A binder for this site has to handle two kinds of chemistry at once. The target, a SnoaL-like domain-containing protein from Actinomycetes, presents aromatic and aliphatic side chains along with a loop whose serine hydroxyls and backbone groups need hydrogen-bond partners if water is displaced. The binder is a nanobody. Every structure and binding effect described here comes from predicting the complex and assessing its interface by computation, not from measurement.

Target sequence: MREEIVEALAEVASALDRRDWEALGASFTDDAEGYSASGRDAIVAVVRAHLGGCGPSQHLLGNHRIEIDGDTARSLTYGRVHHVAADGDAVYECFGEYDDRWVRSPGGWRLTRRVFTVSYELGDRAVLQPG

Starting nanobody sequence: QLQLVESGGGLVQAGGSLRLSCTASGFTAGMGWFRQGPGKEREFVASINGNGGSTYYADSVKGRFTISRDNAKNTLYLQMNSLKSEDTAVYYCAASGLFGTLRTGRTVYWGKGTRVTVSS

The two are predicted to dock like this:
Amino acid sequence: MREEIVEALAEVASALDRRDWEALGASFTDDAEGYSASGRDAIVAVVRAHLGGCGPSQHLLGNHRIEIDGDTARSLTYGRVHHVAADGDAVYECFGEYDDRWVRSPGGWRLTRRVFTVSYELGDRAVLQPG
Amino acid sequence: QLQLVESGGGLVQAGGSLRLSCTASGFTAGMGWFRQGPGKEREFVASINGNGGSTYYADSVKGRFTISRDNAKNTLYLQMNSLKSEDTAVYYCAASGLFGTLRTGRTVYWGKGTRVTVSS
């Protein structure tokens, strides 16, 4: 149960780092909220607009706090996310917490809501600005 | 750098209306308004997500203020109706990228602010 949510979190992080937009979208319900967007396709579009033009990234997760209630769950997990600019030496590292809501589905747990709250940041935020 | 420029502030009598605008110099995800009254901390007013699917309002403005955006113009609006003296503040436009949190104002881009004064 708990291990399933931890694995689902890792799968989302891996999809983000691999720029696997299909796998990323599959991690969300159709009507999910997250990344300042409503709906799976809009969420993927926002993420792709910011990450699709970046160089390497790593979403490192830990300190999981997970509450499961039947077919729903909530997780709080620390995220350390490092990004490198595609064309240079600039970096941006963001430290925060994912507050995630989940539902169980036949294919596994899916995100219904994701909020990332930043505790602090290092480097140049422009690394993640589209354009 | 992403830049946000507010306009539309001014002096208005209680019960009146104002419309604030904020133009962004580039792509944004969520956008919102904060305000800071005299001697107070900056507080959340309203936000709207990137595709306009969700809006949120502070309880103190719900029913009187309407947030909207025109993504073709990179412009955010705040329609303020039934203004009260307690609405007097500098109003700040905020925009998020991938990681910003509009409700708290953490890791967002800020405008310089526009002053709204509501007189009795």

Residues are numbered sequentially along each chain, not by an antibody scheme. In the starting model, nanobody residues N49, G50, N51 and S54 meet the target loop from E33 to S38. Nanobody F27 and L98 lie against the helix around target H50, nanobody F99 reaches the target's strands, and nanobody residues 106 to 109 run past target V118 and R125. Each mutant is made from and compared with the parent sequence, meaning the best design up to that point.

The first mutant carries R106Y, replacing an arginine that hydrogen bonds to the backbone of target V118 and S119. The predicted effect is strongly negative, and the nanobody can no longer be placed reliably. Tyrosine probably cannot match the reach and multiple donors that arginine offers to backbone carbonyls.

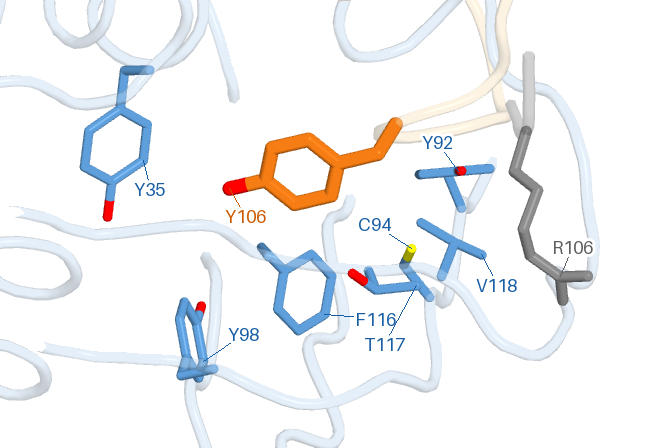
R106Y is overlaid on the parent's pose near target F116, T117 and V118, with the old side chain gray, the new one orange and target residues blue. Only one of the repeated predictions is pictured each time, with dashes for its possible hydrogen bonds; the text counts only contacts that most of the models share.

The next mutant combines G97L and F99E. G97 only grazes target H50, while F99 nestles among target Y92, C94, F116 and L128. The pair is heavily disfavored by the calculation and yields no dependable binding geometry. Added bulk at 97 or a charge at 99 could each be responsible.

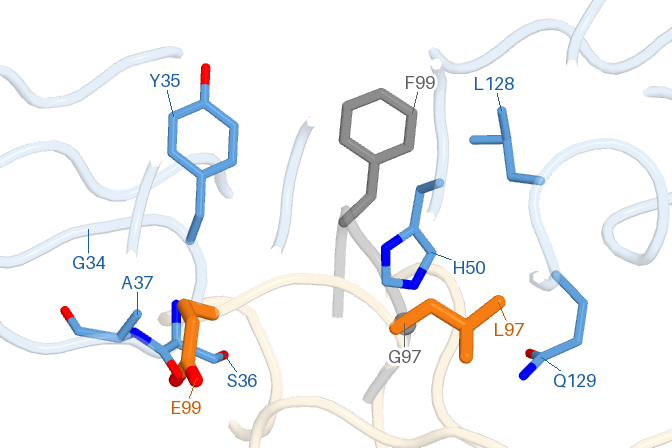
G97L and F99E are superimposed on the parent's pose, with target Y35, S36, H50 and L128.

F99E is then made alone, changing only the ring that sits against target Y92, C94, F116 and L128. It is predicted to destabilize the complex greatly. The glutamate's position is uncertain, but this mutation suffices for a large loss, plausibly because a carboxylate is costly to bury among mostly nonpolar neighbors.

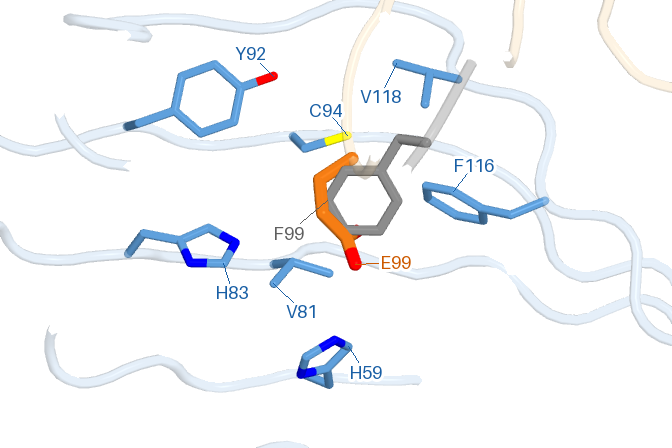
F99E is shown with target V81, H83, Y92, C94 and F116.

G50W and R106Y come together next. G50 forms a backbone-to-backbone hydrogen bond with target S36, and R106 bonds to the main chain of target V118 and S119. The calculation strongly disfavors this mutant and cannot settle where it binds. Since R106Y does similar damage alone, the result says little about the tryptophan.

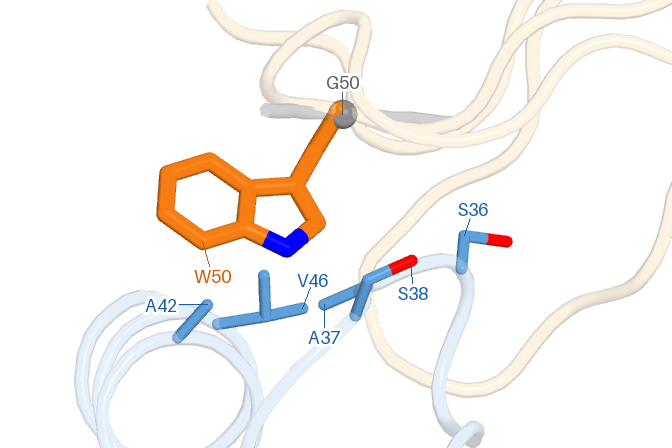
G50W is laid onto the parent's pose beside target S36, A42 and V46.

N49I replaces an asparagine that rests against target S36 and A37 and hydrogen bonds to target S38. The predicted effect is large and negative. No trustworthy contacts emerge, though the missing amide is a likely cause: isoleucine is similar in size, but its side chain cannot hydrogen bond.

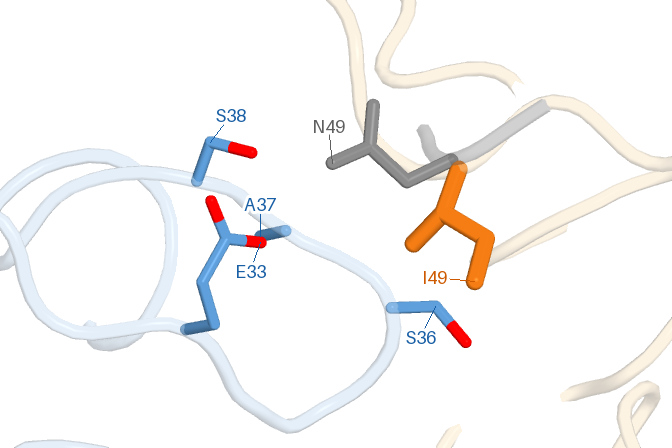
N49I is overlaid on the parent's pose near target E33, S36, A37 and S38.

G50A adds a methyl group to the glycine whose backbone pairs with that of target S36. The mutation is predicted to stabilize the complex. The backbone bond persists, nanobody L98 gains contact with target V46, and nanobody F27 loses contact with target P130. Alanine makes no new contact itself, so it may act by limiting the loop's flexibility. G50A becomes part of the parent sequence.

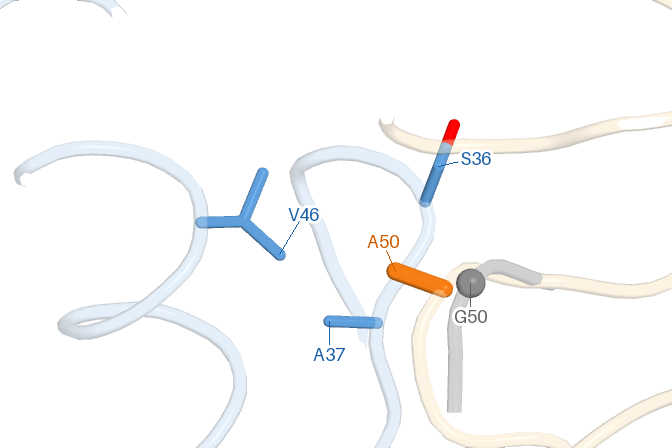
G50A is shown with target S36, A37 and V46.

N49I is repeated in this new parent, where the asparagine still touches target S36 and A37 and bonds to target S38. It is strongly disfavored by the calculation. Isoleucine lies against all three residues without the hydrogen bond, and nanobody S54 also loses its bond to target S38, although nanobody F27 regains target P130. Covering this polar loop apparently cannot substitute for bonding to it.

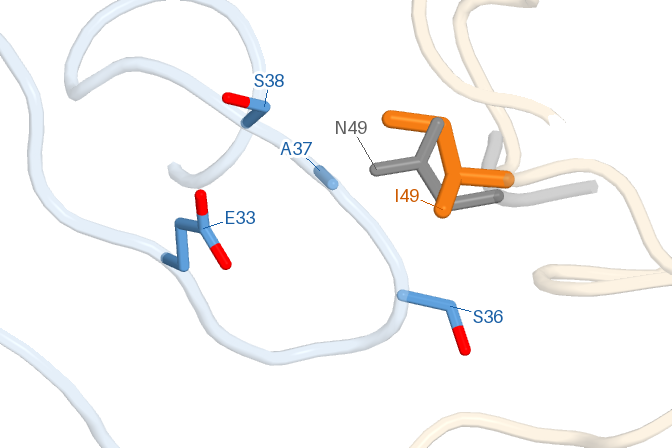
N49I appears beside target E33, S36, A37 and S38.

N51P changes an asparagine that bonds to the backbone of target S38 and leans on target A42. The predicted effect is sharply negative, leaving the binding mode unresolved. Proline lacks the side-chain amide and also constrains the backbone, either of which could upset the pairing of the loops.

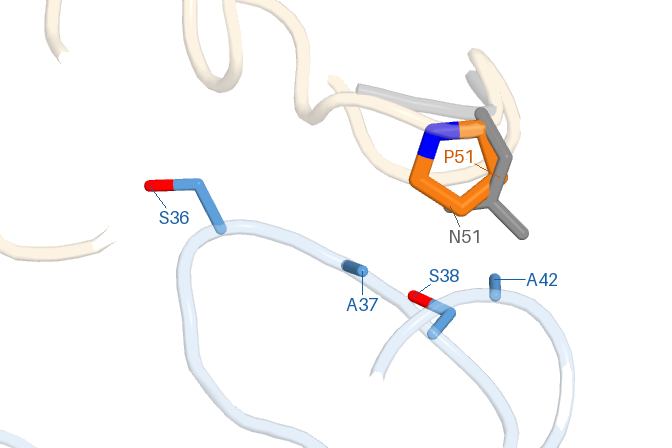
N51P is superimposed on the parent's pose near target S36, A37, S38 and A42.

L98W enlarges a leucine that fits against target V46, V47, H50 and L51. This mutant is predicted to destabilize the complex severely, and its placement is unreliable. A rigid indole may simply be too large for the space that leucine occupies beside the helix.

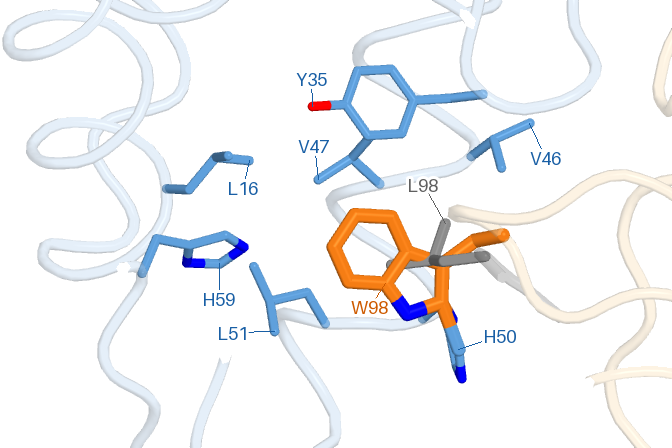
L98W is shown among target Y35, V46, V47, H50 and L51.

N51Y puts an aromatic ring in place of the asparagine that meets target A42 and the backbone of target S38. The calculation disfavors it by a wide margin and gives no clear arrangement of the chains. Similar outcomes for residues as different as proline and tyrosine suggest that the small amide itself matters.

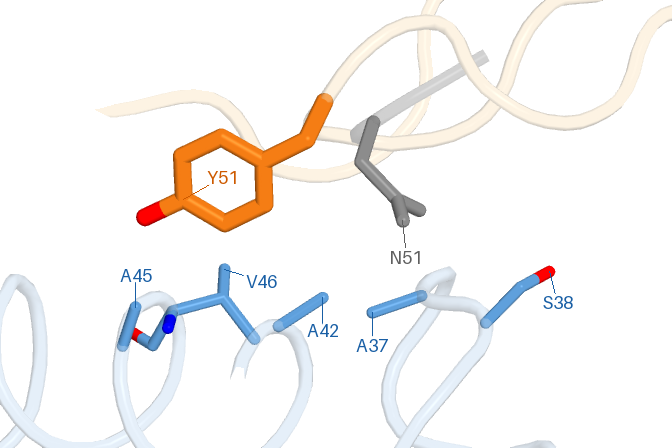
N51Y appears with target S38, A42, A45 and V46.

Another mutant joins N49I with A50W. N49 contacts target S36 through S38, and A50 holds the backbone bond to target S36. Together they have a strongly negative predicted effect, with no well-defined complex. N49I alone already carries a large penalty, so the tryptophan's contribution cannot be read here.

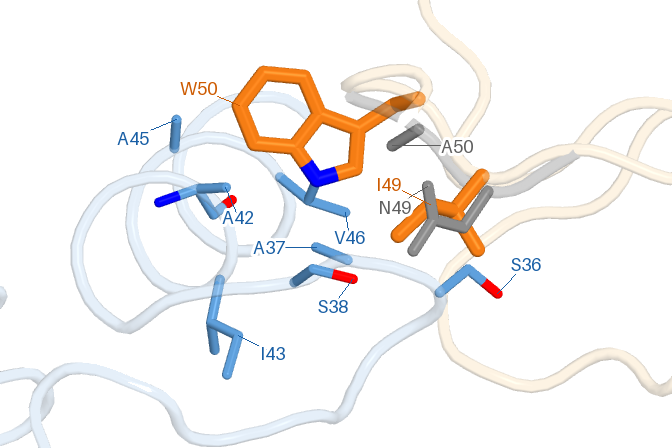
N49I and A50W are laid onto the parent's pose near target S36, S38, A42 and V46.

F27L and A29Q alter the nanobody's first binding loop. F27 lies against target A49 and H50, while A29 brushes target Y35, S36, V46 and H50. The pair is predicted to be highly destabilizing, and its contacts cannot be assigned. Loss of the aromatic face or crowding by glutamine could explain this, but neither is tested separately.

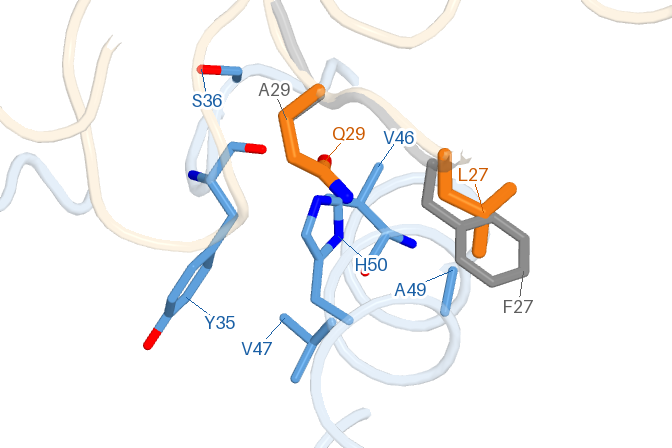
F27L and A29Q are overlaid on the parent's pose with target Y35, V46, A49 and H50.

F99E returns in the parent containing A50, where the phenylalanine touches target Y92, C94, F116, V118 and L128. The predicted effect is negative. Glutamate hydrogen bonds to target H83 and stays against C94 and F116, but gives up the other target contacts at this position. The new polar bond probably does not repay the lost nonpolar contact and the cost of burying a charge.

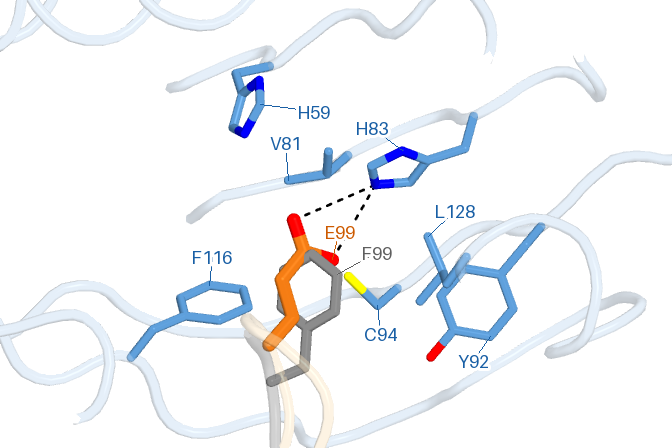
F99E is shown with target H83, Y92, C94, F116 and L128.

S54A and F99K change a serine that bonds to target S38 and the ring in the cluster around target F116. This mutant is strongly disfavored by the calculation, which finds no convincing way to seat it. Lysine may suit the nonpolar cluster as poorly as glutamate does, though removing the serine hydroxyl could also contribute.

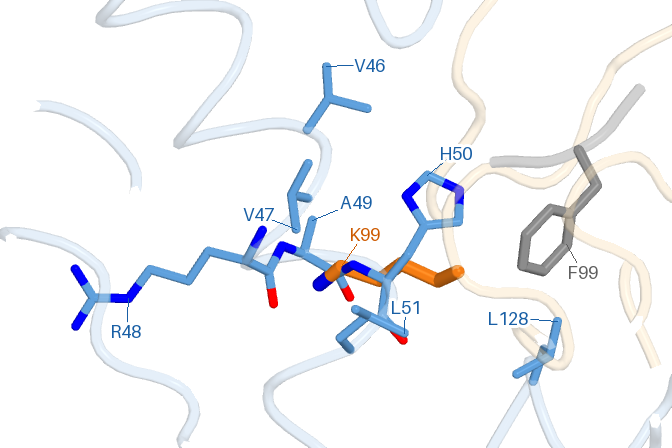
F99K is superimposed on the parent's pose, with target V46, H50, L51 and L128.

N51T is paired with S96H. N51 engages target A42 and the backbone of target S38, while S96 now only skims target S36 and H50. The combination is predicted to destabilize the complex. Both new side chains make marginal contact, and nanobody positions 49, 51 and 54 all lose their hydrogen bonds to target S38. New backbone bonds from nanobody G30 and A50 to target S36 seem not to compensate, and neither mutation can be singled out.

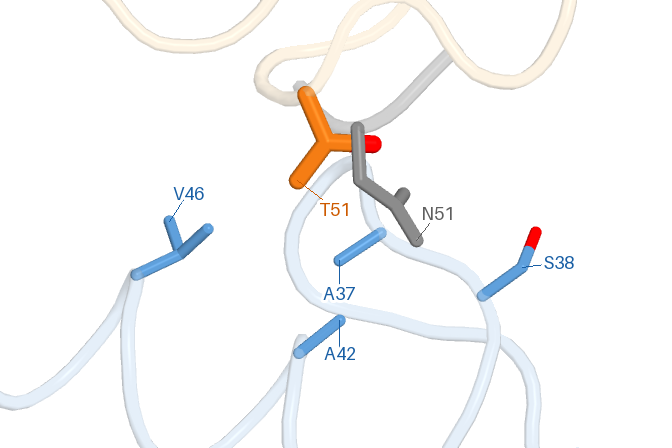
N51T appears beside target A37, S38, A42 and V46.

F99W and Y109E replace the phenylalanine in the target's nonpolar cluster and a tyrosine that rests on target R125. The calculation disfavors the pair. W99 keeps target C94, F116, V118 and L128 but loses Y92. E109 forms a salt bridge with target R125, while the backbone bond from nanobody V108 to that arginine disappears. Either loss might outweigh the salt bridge, which shows why an attractive new contact has to be judged with its surroundings.

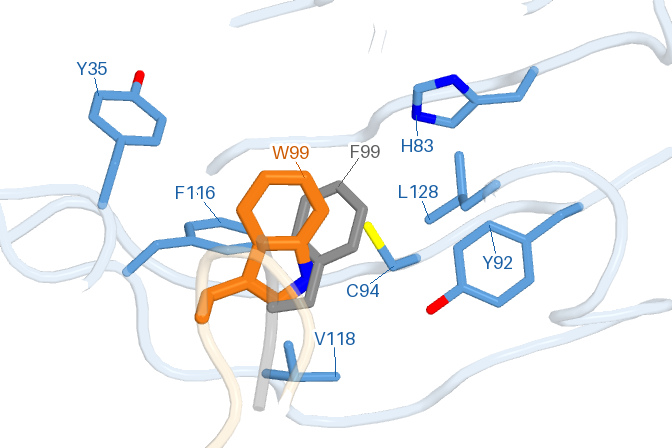
F99W is shown among target Y92, C94, F116, V118 and L128.

S96R and Y109R introduce arginines where serine lightly meets target S36 and H50 and tyrosine lies against target R125. The predicted effect is strongly negative, and the binding geometry is left in doubt. Crowding at 96 and repulsion between nanobody R109 and target R125 are both plausible causes.

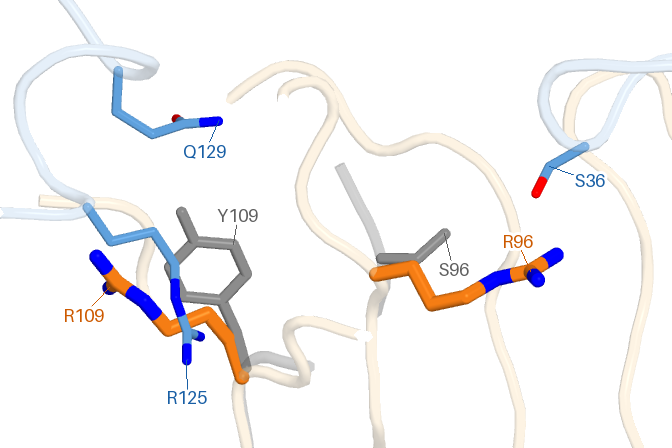
S96R and Y109R are laid onto the parent's pose near target S36, R125 and Q129.

A50W is combined with T107G. A50 bonds through its backbone to target S36, and T107 touches target E121 in this parent. The mutant is favored by the calculation. W50 keeps the backbone bond and spreads its ring over target A42, A45 and V46, while G107 has only faint contact with target E121 and R125. Nanobody S54 gains a hydrogen bond to target E33, and the backbone of nanobody L98 gains one to target H50. Nanobody N51 and L98 give up contact with target A42 and V46, respectively. Covering the small nonpolar residues of the helix is a likely benefit, but the glycine may contribute too. Both mutations are kept.

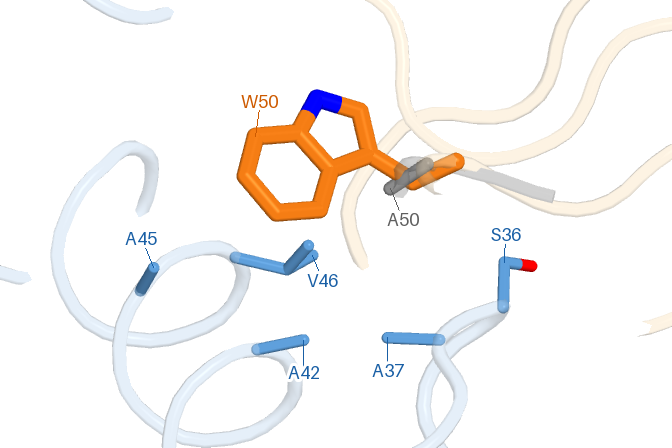
A50W is shown with target S36, A37, A42, A45 and V46.

That mutant is the best design overall. It differs from the start by G50W and T107G, and its predicted binding is far better, with a confidently modelled interface.

Final nanobody sequence: QLQLVESGGGLVQAGGSLRLSCTASGFTAGMGWFRQGPGKEREFVASINWNGGSTYYADSVKGRFTISRDNAKNTLYLQMNSLKSEDTAVYYCAASGLFGTLRTGRGVYWGKGTRVTVSS

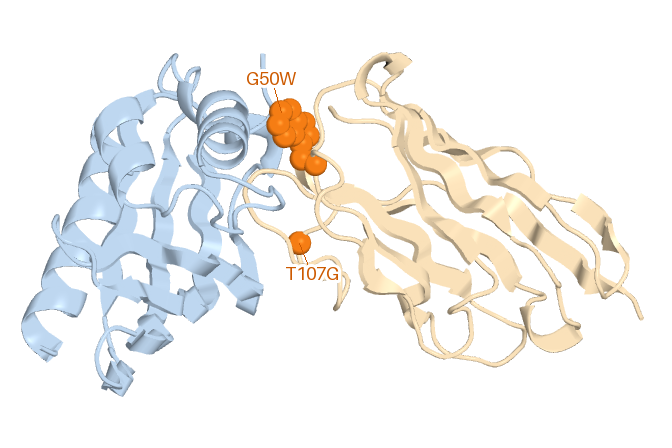
The whole final complex is shown with the target pale blue, the nanobody pale orange and the side chains that differ from the start as orange spheres.

The predictions favor a binder that meets the target's polar loop with small polar side chains and its nonpolar patches with well-fitted hydrophobic ones. Along target E33 to S38, that means asparagines at nanobody positions 49 and 51, supported by S54 and a backbone bond from position 50. Against the target helix, the best model uses nanobody F27, a leucine at 98 and a tryptophan at 50, the last favored in company with glycine at 107. The cluster around target Y92, C94 and F116 is best served by phenylalanine at 99 among the residues tried. Arginine is preferred to tyrosine at nanobody position 106, although its starting bonds are not evident in the final model, and nanobody V108 and Y109 hold target R125.

The calculations argue against a charge at nanobody position 99, removal of the amides at 49 and 51, and tryptophan at 98. Added bulk appears most useful where it covers nonpolar target surface while leaving the neighboring hydrogen bonds largely intact.